# Nanobody variants against the mouse mannose receptor

The target is the ricin B-type lectin domain of mouse macrophage mannose receptor 1, a carbohydrate-recognizing cell-surface protein.

Target sequence: ARQFLIYNEDHKRCVDALSAISVQTATCNPEAESQKFRWVSDSQIMSVAFKLCLGVPSKTDWASVTLYACDSKSEYQKWECKNDTLFGIKGTELYFNYGNRQEKNIKLYKGSGLWSRWKVY

Starting nanobody (VHH) sequence: QVQLQESGGGLVQAGGSLRLSCAASGSTSSIDAMGWYRQAPGKEREFVAAITRGGITFYRDSVKGRFTISRDNAKNTVYLQMNSLKPEDTAVYYCAAGGESYVTDFDYWGQGTQVTVSS

Computed backbone of the complex, before any changes:
């Protein structure tokens, strides 16, 4: 599958995996391994740098999105895209969201505003 | 098949400006993302800038604020305006293009144009 950046148009920043427990945003760099992701299976998103999948510890509002060993059976690593921009945990109305600048971690969030809207490039 | 031809390179003094152009020909209706890379002697090729068909731009940190990428979709041409040039910008600049909006990997490459910035 093609590798891609995950980009927020409002903030003009890309998802950046600093470690398995720290997935944040940074100035976009198409050559940074930490900012490259790809689809694996039909619903999992893998960090190229870590070979770990984006996931959450629970399907709850404000849960942190971090990296886990890719497990095709885990419902906590299954994402779907709504309206071409909302990456949500499958079967929920919780979306991949910028979070806030203080915590800097990517969050699950129940809102669908601009901070929940991402494109892949 | 897509062919890319760069132009606009040359010799310029530090602090000066150059504008690079890259015209695409062939099966150009399939092109989406276009970009620029550079390679100095003895160094790895490095990303400079990219632009999608929809106009979303990406820049290497060291050129942000000094370089501007733009495109004319009707002419299938991408431009790189390089201002405030520094000796470390000296390199062969390569145009790149891909059939999708992804800016992390490109399918087609030009032959390159030399940019030399003297102190």
């Amino acid at each position: 599958a093609r590798q891609f950046l995950i980009y927020n148009e409002d903030h003009k920043r890309c998802v950046d995996a600093l470690s398995a427990i720290s997935v944040q945003t940074a100035t976009c760099n198409p050559e940074a391994e930490s900012q490259k992701f790809r689809w694996v299976s039909d619903s999992q998103i893998m960090s190229v740098a870590f070979k770990l999948c984006l996931g959450v510890p629970s399907k709850t509002d404000w849960a942190s999105v971090t990296l886990y060993a890719c497990d095709s059976k885990s419902e906590y690593q299954k994402w779907e895209c709504k309206n071409d921009t909302l990456f949500g945990i499958k079967g929920t109305e919780l979306y991949f969201n910028y979070g806030n600048r203080q915590e800097k971690n990517i969050k699950l969030y129940k809102g669908s505003g601009l901070w929940s809207r991402w494109k892949v490039y | 098949q897509v062919q890319l031809q760069e132009s606009g390179g040359g010799l310029v003094q530090a602090g000066g400006s150059l504008r690079l152009s890259c015209a695409a020909s062939g099966s150009t209706s399939s092109i989406d993302a276009m970009g620029w890379y550079r390679q100095a002697p003895g160094k790895e090729r490095e990303f400079v800038a990219a632009i999608t068909r929809g106009g979303i731009t990406f820049y290497r940190d060291s050129v942000k604020g000094r370089f501007t990428i733009s495109r004319d979709n009707a002419k299938n041409t991408v431009y790189l305006q390089m201002n405030s040039l520094k000796p470390e910008d000296t390199a062969v600049y390569y145009c790149a293009a891909g059939g999708e909006s992804y800016v992390t990997d490109f399918d087609y490459w030009g032959q390159g144009t030399q940019v030399t910035v003297s102190s």

The target site combines strand residues Phe4, Leu5, Tyr7, Val120 and Tyr121 with loop residues Arg2, Gln3, Thr27, Cys28, Pro30, Glu31 and Lys36. Numbering runs sequentially along each chain, without an antibody scheme. All structures and outcomes here are computed, not measured.

Each trial alters the working design, the best variant so far, and is compared with it.

## Trial 1

Problem: Binder Thr52 touches target Tyr121, and binder Val103 touches target Pro30 and Tyr121. Binder Thr104 meets target Phe4, Leu5 and Pro30 and hydrogen-bonds to the Gln3 backbone. What follows from p.Thr52Val, p.Val103Leu and p.Thr104Tyr?

Solution: The changes are predicted to be tolerated, and the start remains the working design. Binder Tyr104 reaches target Lys36 and bonds to the Pro30 backbone instead. Losses elsewhere, including a salt bridge to target Arg2, may offset any gain.

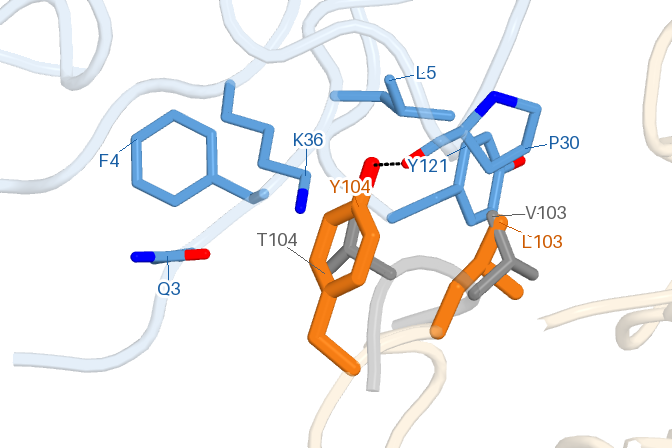
The changes p.Thr104Tyr and p.Val103Leu, with old side chains gray, new ones orange, and target residues, including Phe4, Pro30 and Tyr121, blue. Only one of the repeated predictions is pictured each time, with dashes for its possible hydrogen bonds; only those that persist from model to model count as bonds in the text.

## Trial 2

Problem: In CDR2, Phe58 lies against target Leu5, Tyr7, Cys28 and Tyr121. In CDR3, Glu100 forms a salt bridge with target Arg2. How do p.Phe58Glu and p.Glu100Leu fare?

Solution: They are predicted to weaken binding greatly, and no reliable pose emerges. A charge facing a hydrophobic patch is probably costly, though removing the salt bridge may contribute.

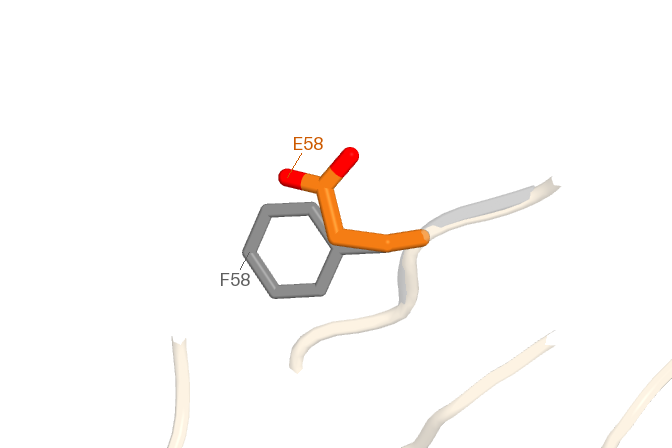
The change p.Phe58Glu, with the old binder laid onto the new pose and no target residue near enough to draw.

## Trial 3

Problem: Binder Thr104 bonds to the target's Gln3 backbone beside Phe4, Leu5 and Pro30, while binder Asp105 makes a backbone hydrogen bond to target Arg2. What do p.Thr104Val and p.Asp105Glu do?

Solution: The pair is predicted to strengthen binding and enters the working design. Binder Val104 contacts target Gln3, Phe4, Leu5 and Lys36. Binder Glu105 keeps the backbone bond, and binder Asp107 gains a salt bridge to target Arg2. That bridge, or a methyl replacing a hydroxyl among nonpolar neighbors, may help in this background.

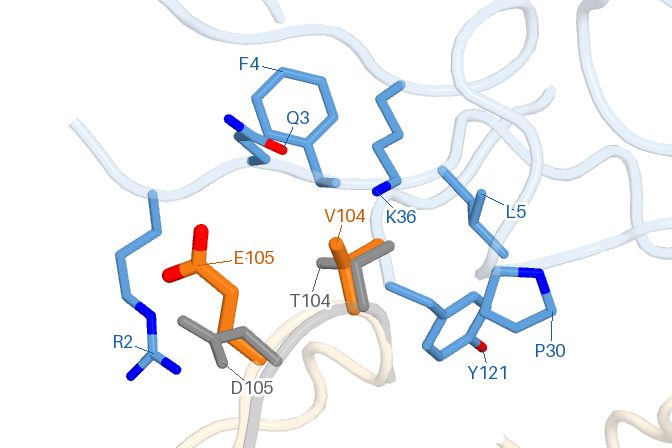
The changes p.Thr104Val and p.Asp105Glu near target Arg2, Gln3, Phe4, Leu5 and Lys36.

## Trial 4

Problem: Binder Tyr102 rests on target Arg2, Phe4, Val120 and Tyr121, and binder Val104 on target Gln3, Phe4, Leu5 and Lys36. What happens with p.Tyr102Ile and p.Val104Met?

Solution: This variant is predicted to bind far more weakly and cannot be placed with confidence. Isoleucine may fail to cover the surface that the aromatic ring spans, but methionine's share is unknown.

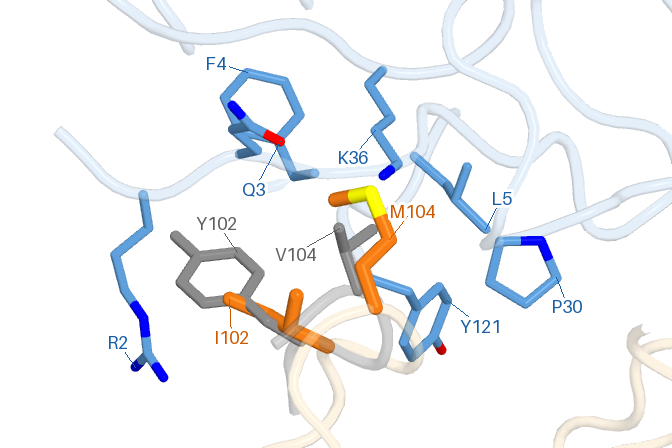
The changes p.Val104Met and p.Tyr102Ile with target Arg2, Phe4, Leu5 and Tyr121.

## Trial 5

Problem: Binder Thr52 touches target Tyr121, binder Gly98 has no stable partner, and binder Glu100 pairs with target Arg2. What is the effect of p.Thr52Val, p.Gly98Asn and p.Glu100Gly?

Solution: Together they are predicted to boost binding, and all are carried forward. The Glu100 bridge disappears, but binder Asn98 now hydrogen-bonds to target Arg2, and binder Val52 stays on target Tyr121. The new bond, a more nonpolar neighbor for the ring, or glycine's flexibility could each contribute.

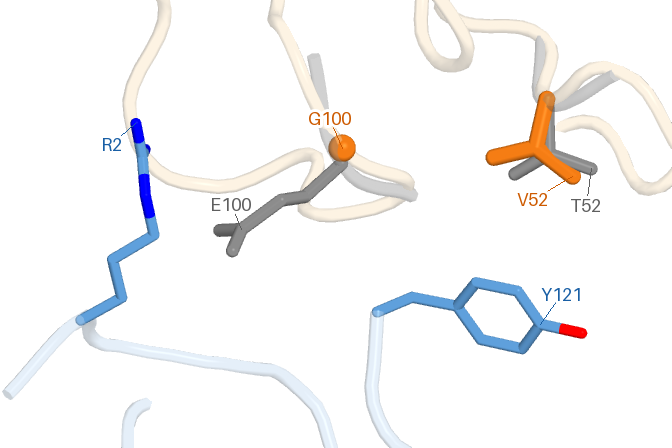
The changes p.Thr52Val and p.Glu100Gly with target Arg2 and Tyr121.

## Trial 6

Problem: Binder Val52 meets target Tyr121, binder Val104 sits among target Gln3, Phe4, Leu5 and Lys36, and binder Glu105 now touches target Gln3. How do p.Val52Ile, p.Val104Gly and p.Glu105Asp fare?

Solution: They are predicted to be severely damaging. Binder Ile52 retains its contact and binder Asp105 makes a backbone bond to target Arg2, but binder Gly104 only grazes the surface, and binder Asn98 loses its hydrogen bond. Removing the side chain at 104 is the likeliest cause.

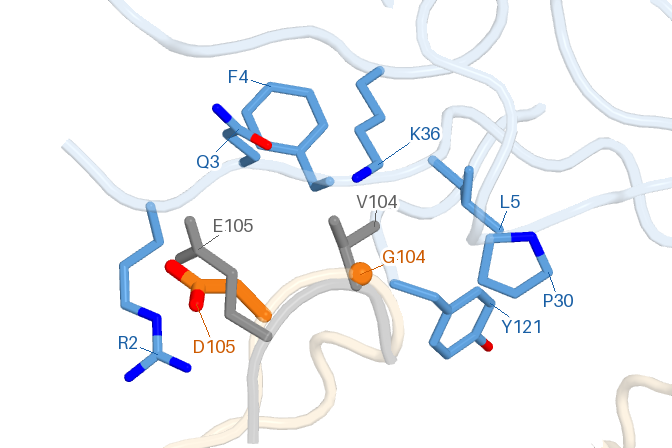
The changes p.Val104Gly and p.Glu105Asp with target Arg2, Gln3, Phe4, Leu5 and Lys36.

## Trial 7

Problem: Neither Asp32 in CDR1 nor Gly99 in CDR3 consistently touches the target. What comes of p.Asp32Asn and p.Gly99Arg?

Solution: Predicted binding is essentially unchanged, so neither is kept. The new side chains also lack stable partners, which probably explains why the shift in charge matters little.

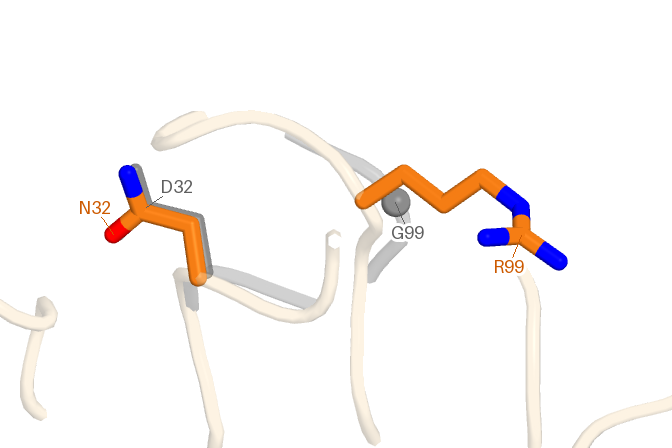
The changes p.Asp32Asn and p.Gly99Arg, with no target residue close enough to draw.

## Trial 8

Problem: Binder Ser29, in CDR1, and binder Gly100 make no lasting target contact. What do p.Ser29Phe and p.Gly100Glu do?

Solution: The pair is predicted to diminish binding. Binder Phe29 finds no partner. Binder Glu100 regains its salt bridge to target Arg2, while binder Asn98 loses its bond to that arginine. The two may compete, so an added salt bridge need not be a net gain.

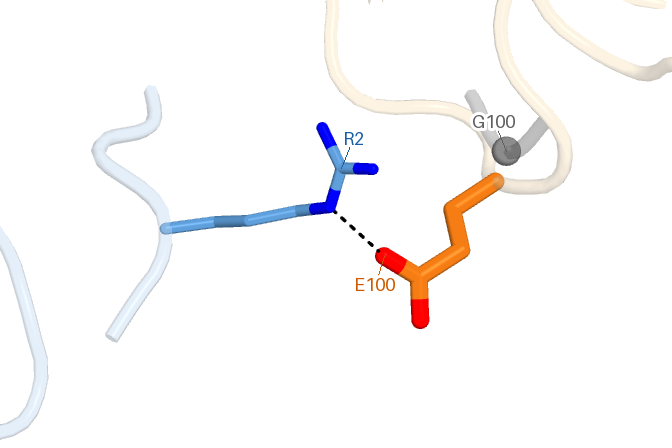
The change p.Gly100Glu beside target Arg2.

## Trial 9

Problem: Binder Ser101 touches target Tyr121, and binder Glu105 touches target Gln3. What follows from p.Ser101Pro and p.Glu105Thr?

Solution: Both are predicted to be tolerated together, and the working design stands. Binder Pro101 still meets target Tyr121, and binder Thr105 makes a backbone bond to target Arg2. The loop apparently accommodates proline's rigidity.

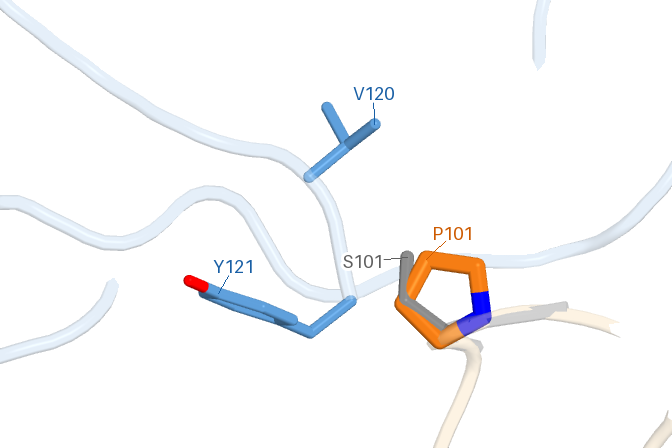
The change p.Ser101Pro near target Val120 and Tyr121.

## Trial 10

Problem: Binder Val52 lies against target Tyr121, and binder Glu105 against target Gln3. How does the design respond to p.Val52Trp and p.Glu105His?

Solution: It is predicted to bind much more weakly, with no dependable pose. Tryptophan may be too bulky for a space that accepts threonine or valine, although histidine cannot be ruled out as a cause.

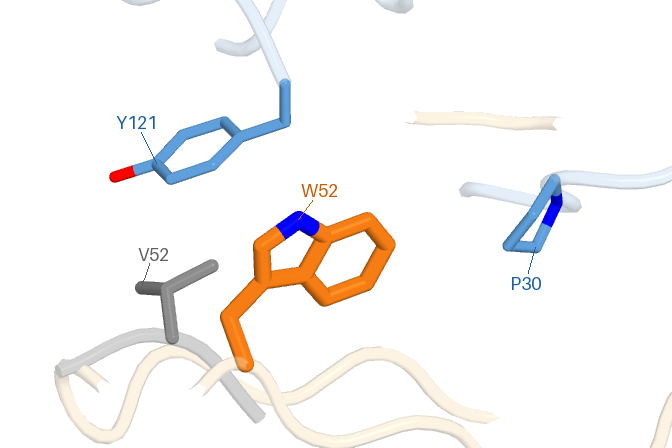
The change p.Val52Trp with target Pro30 and Tyr121.

## Trial 11

Problem: Binder Asn98 bonds to target Arg2, binder Ser101 touches target Tyr121, and binder Val103 contacts target Leu5, Pro30 and Tyr121. What results from p.Asn98Tyr, p.Ser101Leu and p.Val103Leu?

Solution: The set is predicted to weaken binding sharply, leaving the pose uncertain. Enlarging three CDR3 residues may crowd the loop. Leucine at 103 is tolerated in Trial 1, which points tentatively to the other changes or to the combination.

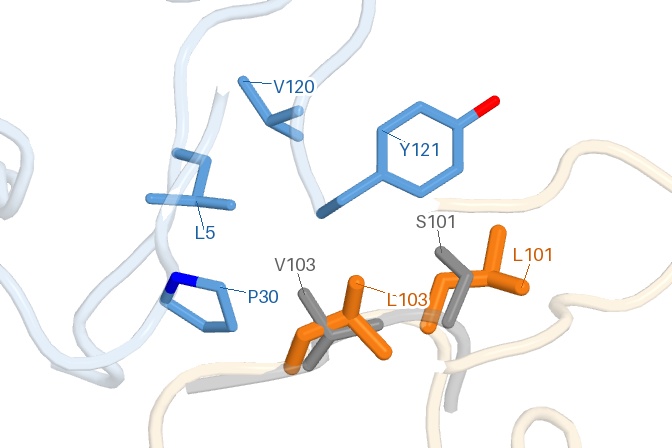
The changes p.Val103Leu and p.Ser101Leu with target Leu5, Pro30, Val120 and Tyr121.

## Trial 12

Problem: Binder Ser29 and Gly99 both lack a regular partner on the target. What happens with p.Ser29Phe and p.Gly99Arg?

Solution: The pair is predicted to be slightly advantageous and joins the working design. Neither new residue holds a target contact, although binder Phe58 now reaches target Pro30. The contacts do not clearly explain this small gain.

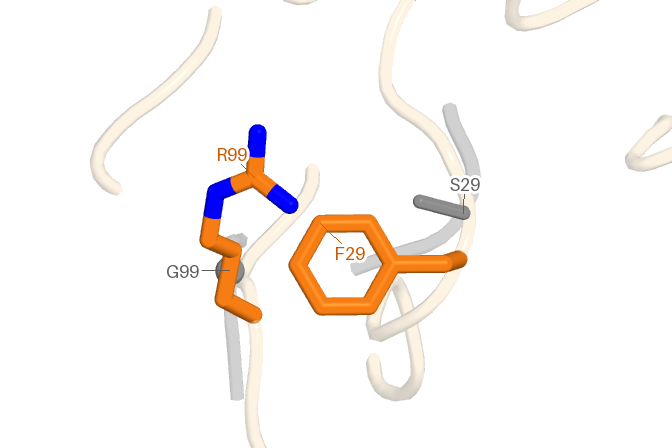
The changes p.Ser29Phe and p.Gly99Arg, with no target residue within drawing range.

## Trial 13

Problem: Binder Ser101 meets target Tyr121, and binder Val104 meets target Gln3, Phe4, Leu5 and Lys36. How do p.Ser101Phe and p.Val104Gln fare?

Solution: They are predicted to weaken binding, despite added contacts. Binder Phe101 reaches target Val120, and binder Gln104 hydrogen-bonds to the target backbone at Phe4, Pro30 and Gln35. Crowding, or the cost of stripping water from an amide, may outweigh these additions.

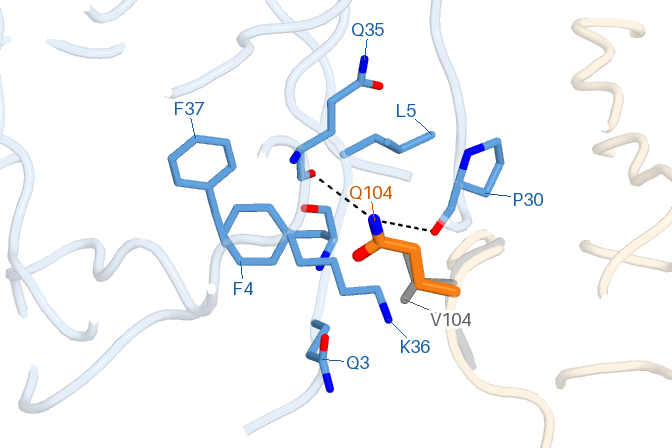
The change p.Val104Gln among target Phe4, Pro30, Gln35 and Lys36.

## Trial 14

Problem: Binder Glu105 touches target Gln3 and now bonds to its backbone, while binder Asp107 forms a salt bridge with target Arg2. What is the effect of p.Glu105Tyr and p.Asp107Gln?

Solution: The changes are predicted to be damaging. Neither new residue engages the target consistently. Because position 105 accepts threonine in Trial 9, the lost salt bridge is a plausible cause, though tyrosine may also fit poorly.

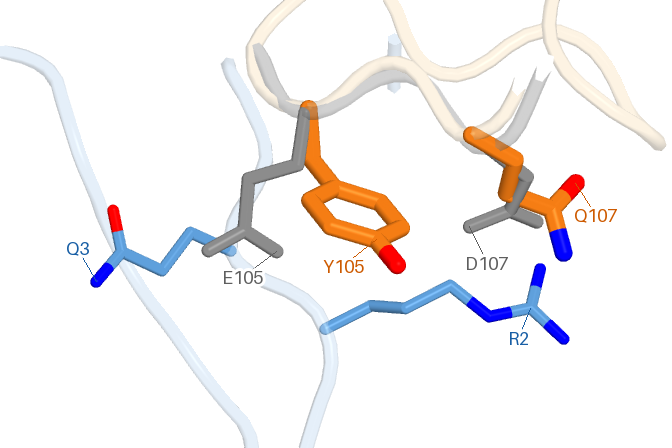
The changes p.Glu105Tyr and p.Asp107Gln with target Arg2 and Gln3.

## Trial 15

Problem: Binder Ser30, in CDR1, has no persistent target contact, and binder Ser101 touches target Tyr121. What comes of p.Ser30Asn and p.Ser101Pro?

Solution: The variant is predicted to bind about equally well and is not adopted. Binder Asn30 remains unengaged, and binder Pro101 keeps the contact with target Tyr121. Despite some shifts in other contacts, a compact residue again seems sufficient at 101.

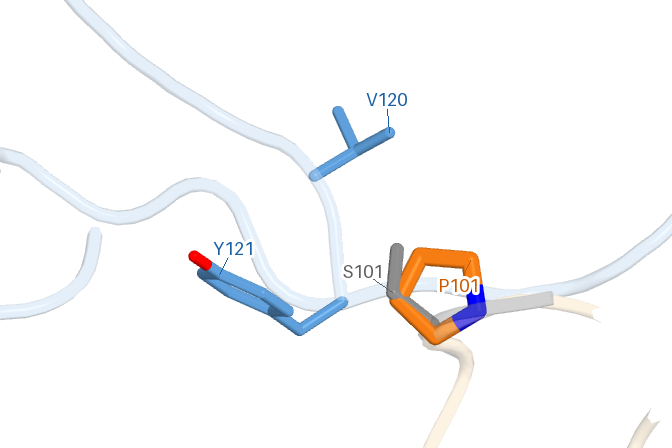
The change p.Ser101Pro beside target Val120 and Tyr121.

## Trial 16

Problem: Binder Tyr102 covers target Arg2, Phe4 and Tyr121. Binder Glu105 and Asp107 engage target Gln3 and Arg2, respectively. What do p.Tyr102Arg, p.Glu105Asp and p.Asp107Gln do?

Solution: They are predicted to diminish binding. Binder Arg102 keeps the same neighbors and bonds to the target's Gln3 backbone, but brings positive charge close to target Arg2. Binder Asp105 and Gln107 only brush their partners. Repulsion and the lost salt bridge probably both count.

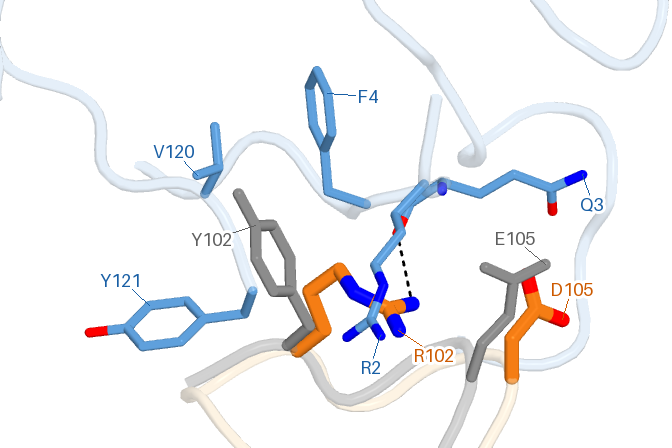
The changes p.Tyr102Arg and p.Glu105Asp near target Arg2, Gln3, Phe4 and Tyr121.

## Trial 17

Problem: Binder Phe58 contacts target Leu5, Cys28, Pro30 and Tyr121, and binder Tyr102 contacts target Arg2, Phe4 and Tyr121. What follows from p.Phe58Trp and p.Tyr102Ser?

Solution: This design is predicted to bind more weakly. Binder Trp58 loses target Leu5. Binder Ser102 bonds to the target's Gln3 backbone but gives up target Phe4 and Tyr121, suggesting that a hydrogen bond does not repay the lost nonpolar packing.

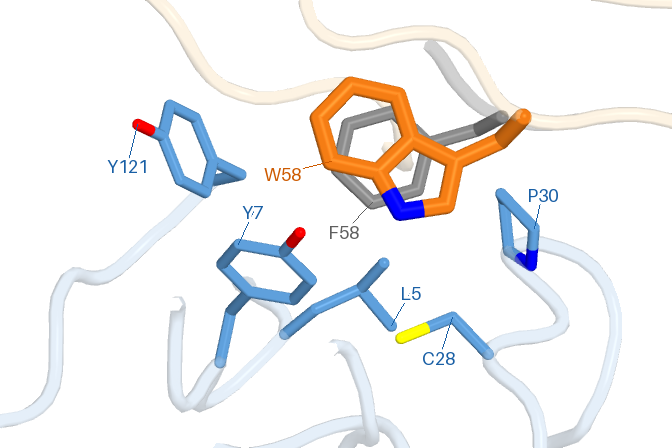
The change p.Phe58Trp with target Leu5, Tyr7, Cys28, Pro30 and Tyr121.

## Trial 18

Problem: Binder Gly100 has no stable partner, binder Val104 touches target Gln3, Phe4, Leu5 and Lys36, and binder Glu105 bonds to the target's Gln3 backbone. How do p.Gly100Glu, p.Val104Thr and p.Glu105Asp fare?

Solution: They are predicted to be tolerated, leaving the working design as it is. Binder Thr104 keeps valine's contacts and bonds to the target's Gln3 backbone. Binder Asp105 makes a backbone bond to target Arg2, which binder Glu100 scarcely reaches. Comparison with Trials 3 and 8 suggests that preferences here depend on the surrounding sequence.

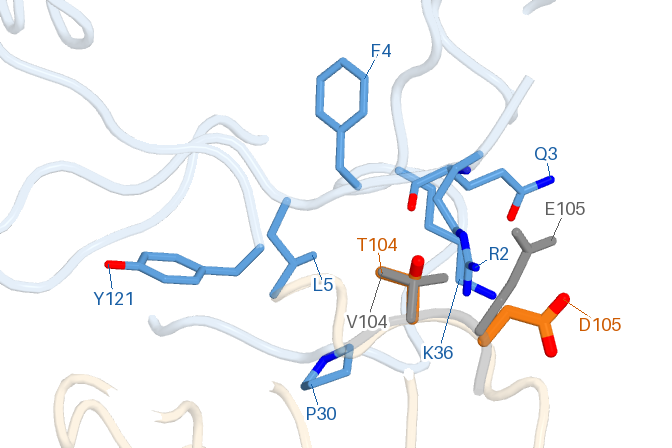
The changes p.Val104Thr and p.Glu105Asp near target Arg2, Gln3, Phe4, Leu5 and Lys36.

## Trial 19

Problem: Binder Asn98 hydrogen-bonds to target Arg2, and binder Glu105 to the target's Gln3 backbone. What happens with p.Asn98Ser and p.Glu105Ser?

Solution: Predicted binding stays about level, and the changes are not retained. Binder Ser98 makes only glancing contact with target Arg2, but binder Ser105 bonds to it through both backbone and side chain, perhaps compensating.

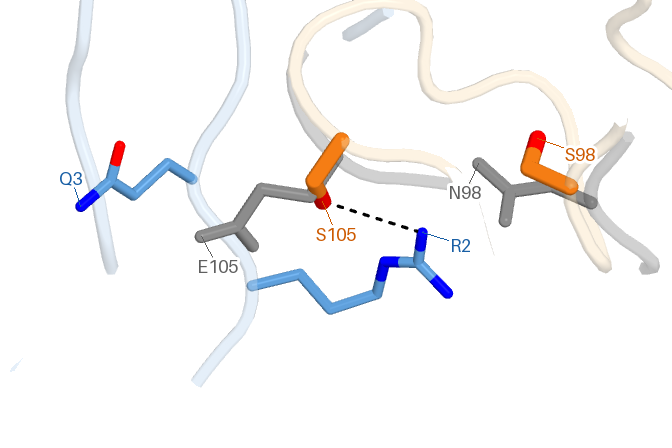
The changes p.Glu105Ser and p.Asn98Ser with target Arg2 and Gln3.

## The overall best design

The best design comes from Trial 12: QVQLQESGGGLVQAGGSLRLSCAASGSTFSIDAMGWYRQAPGKEREFVAAIVRGGITFYRDSVKGRFTISRDNAKNTVYLQMNSLKPEDTAVYYCAANRGSYVVEFDYWGQGTQVTVSS

It carries p.Ser29Phe, p.Thr52Val, p.Gly98Asn, p.Gly99Arg, p.Glu100Gly, p.Thr104Val and p.Asp105Glu. It is predicted to bind far more tightly than the start, with moderate confidence in the modelled interface.

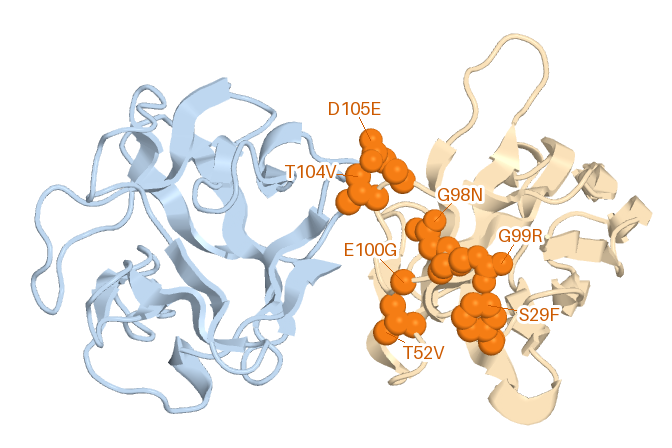
The whole final complex, with the target pale blue, the binder pale orange, and side chains that differ from the start as orange spheres.

## What this target wants from a binder

Every trial combines changes, so preferences at single positions are inferences. The predictions favor an aromatic core, with binder Phe58 against target Leu5, Cys28, Pro30 and Tyr121, and binder Tyr102 against target Arg2, Phe4 and Tyr121. Every variant replacing either ring is predicted to bind more weakly.

Around that core, they favor modest side chains: valine at binder positions 52 and 103, serine or proline at 101, and valine or threonine at 104, although tyrosine there is tolerated in one combination. Binder Ile56 covers target Tyr7, framework Phe47 meets target Pro30 and Glu31, and framework Arg60 forms a salt bridge with target Glu31.

Target Arg2 appears best served by an acid at binder position 107 and a hydrogen-bonding partner such as binder Asn98. Binder position 105 accepts several small polar or acidic residues.

The predictions disfavor combinations that put charge at binder position 58 or 102, strip the side chain from 104, add a bulky residue at 52, 98 or 101, or remove the acid at 107. Extra hydrogen bonds or salt bridges alone do not ensure tighter predicted binding.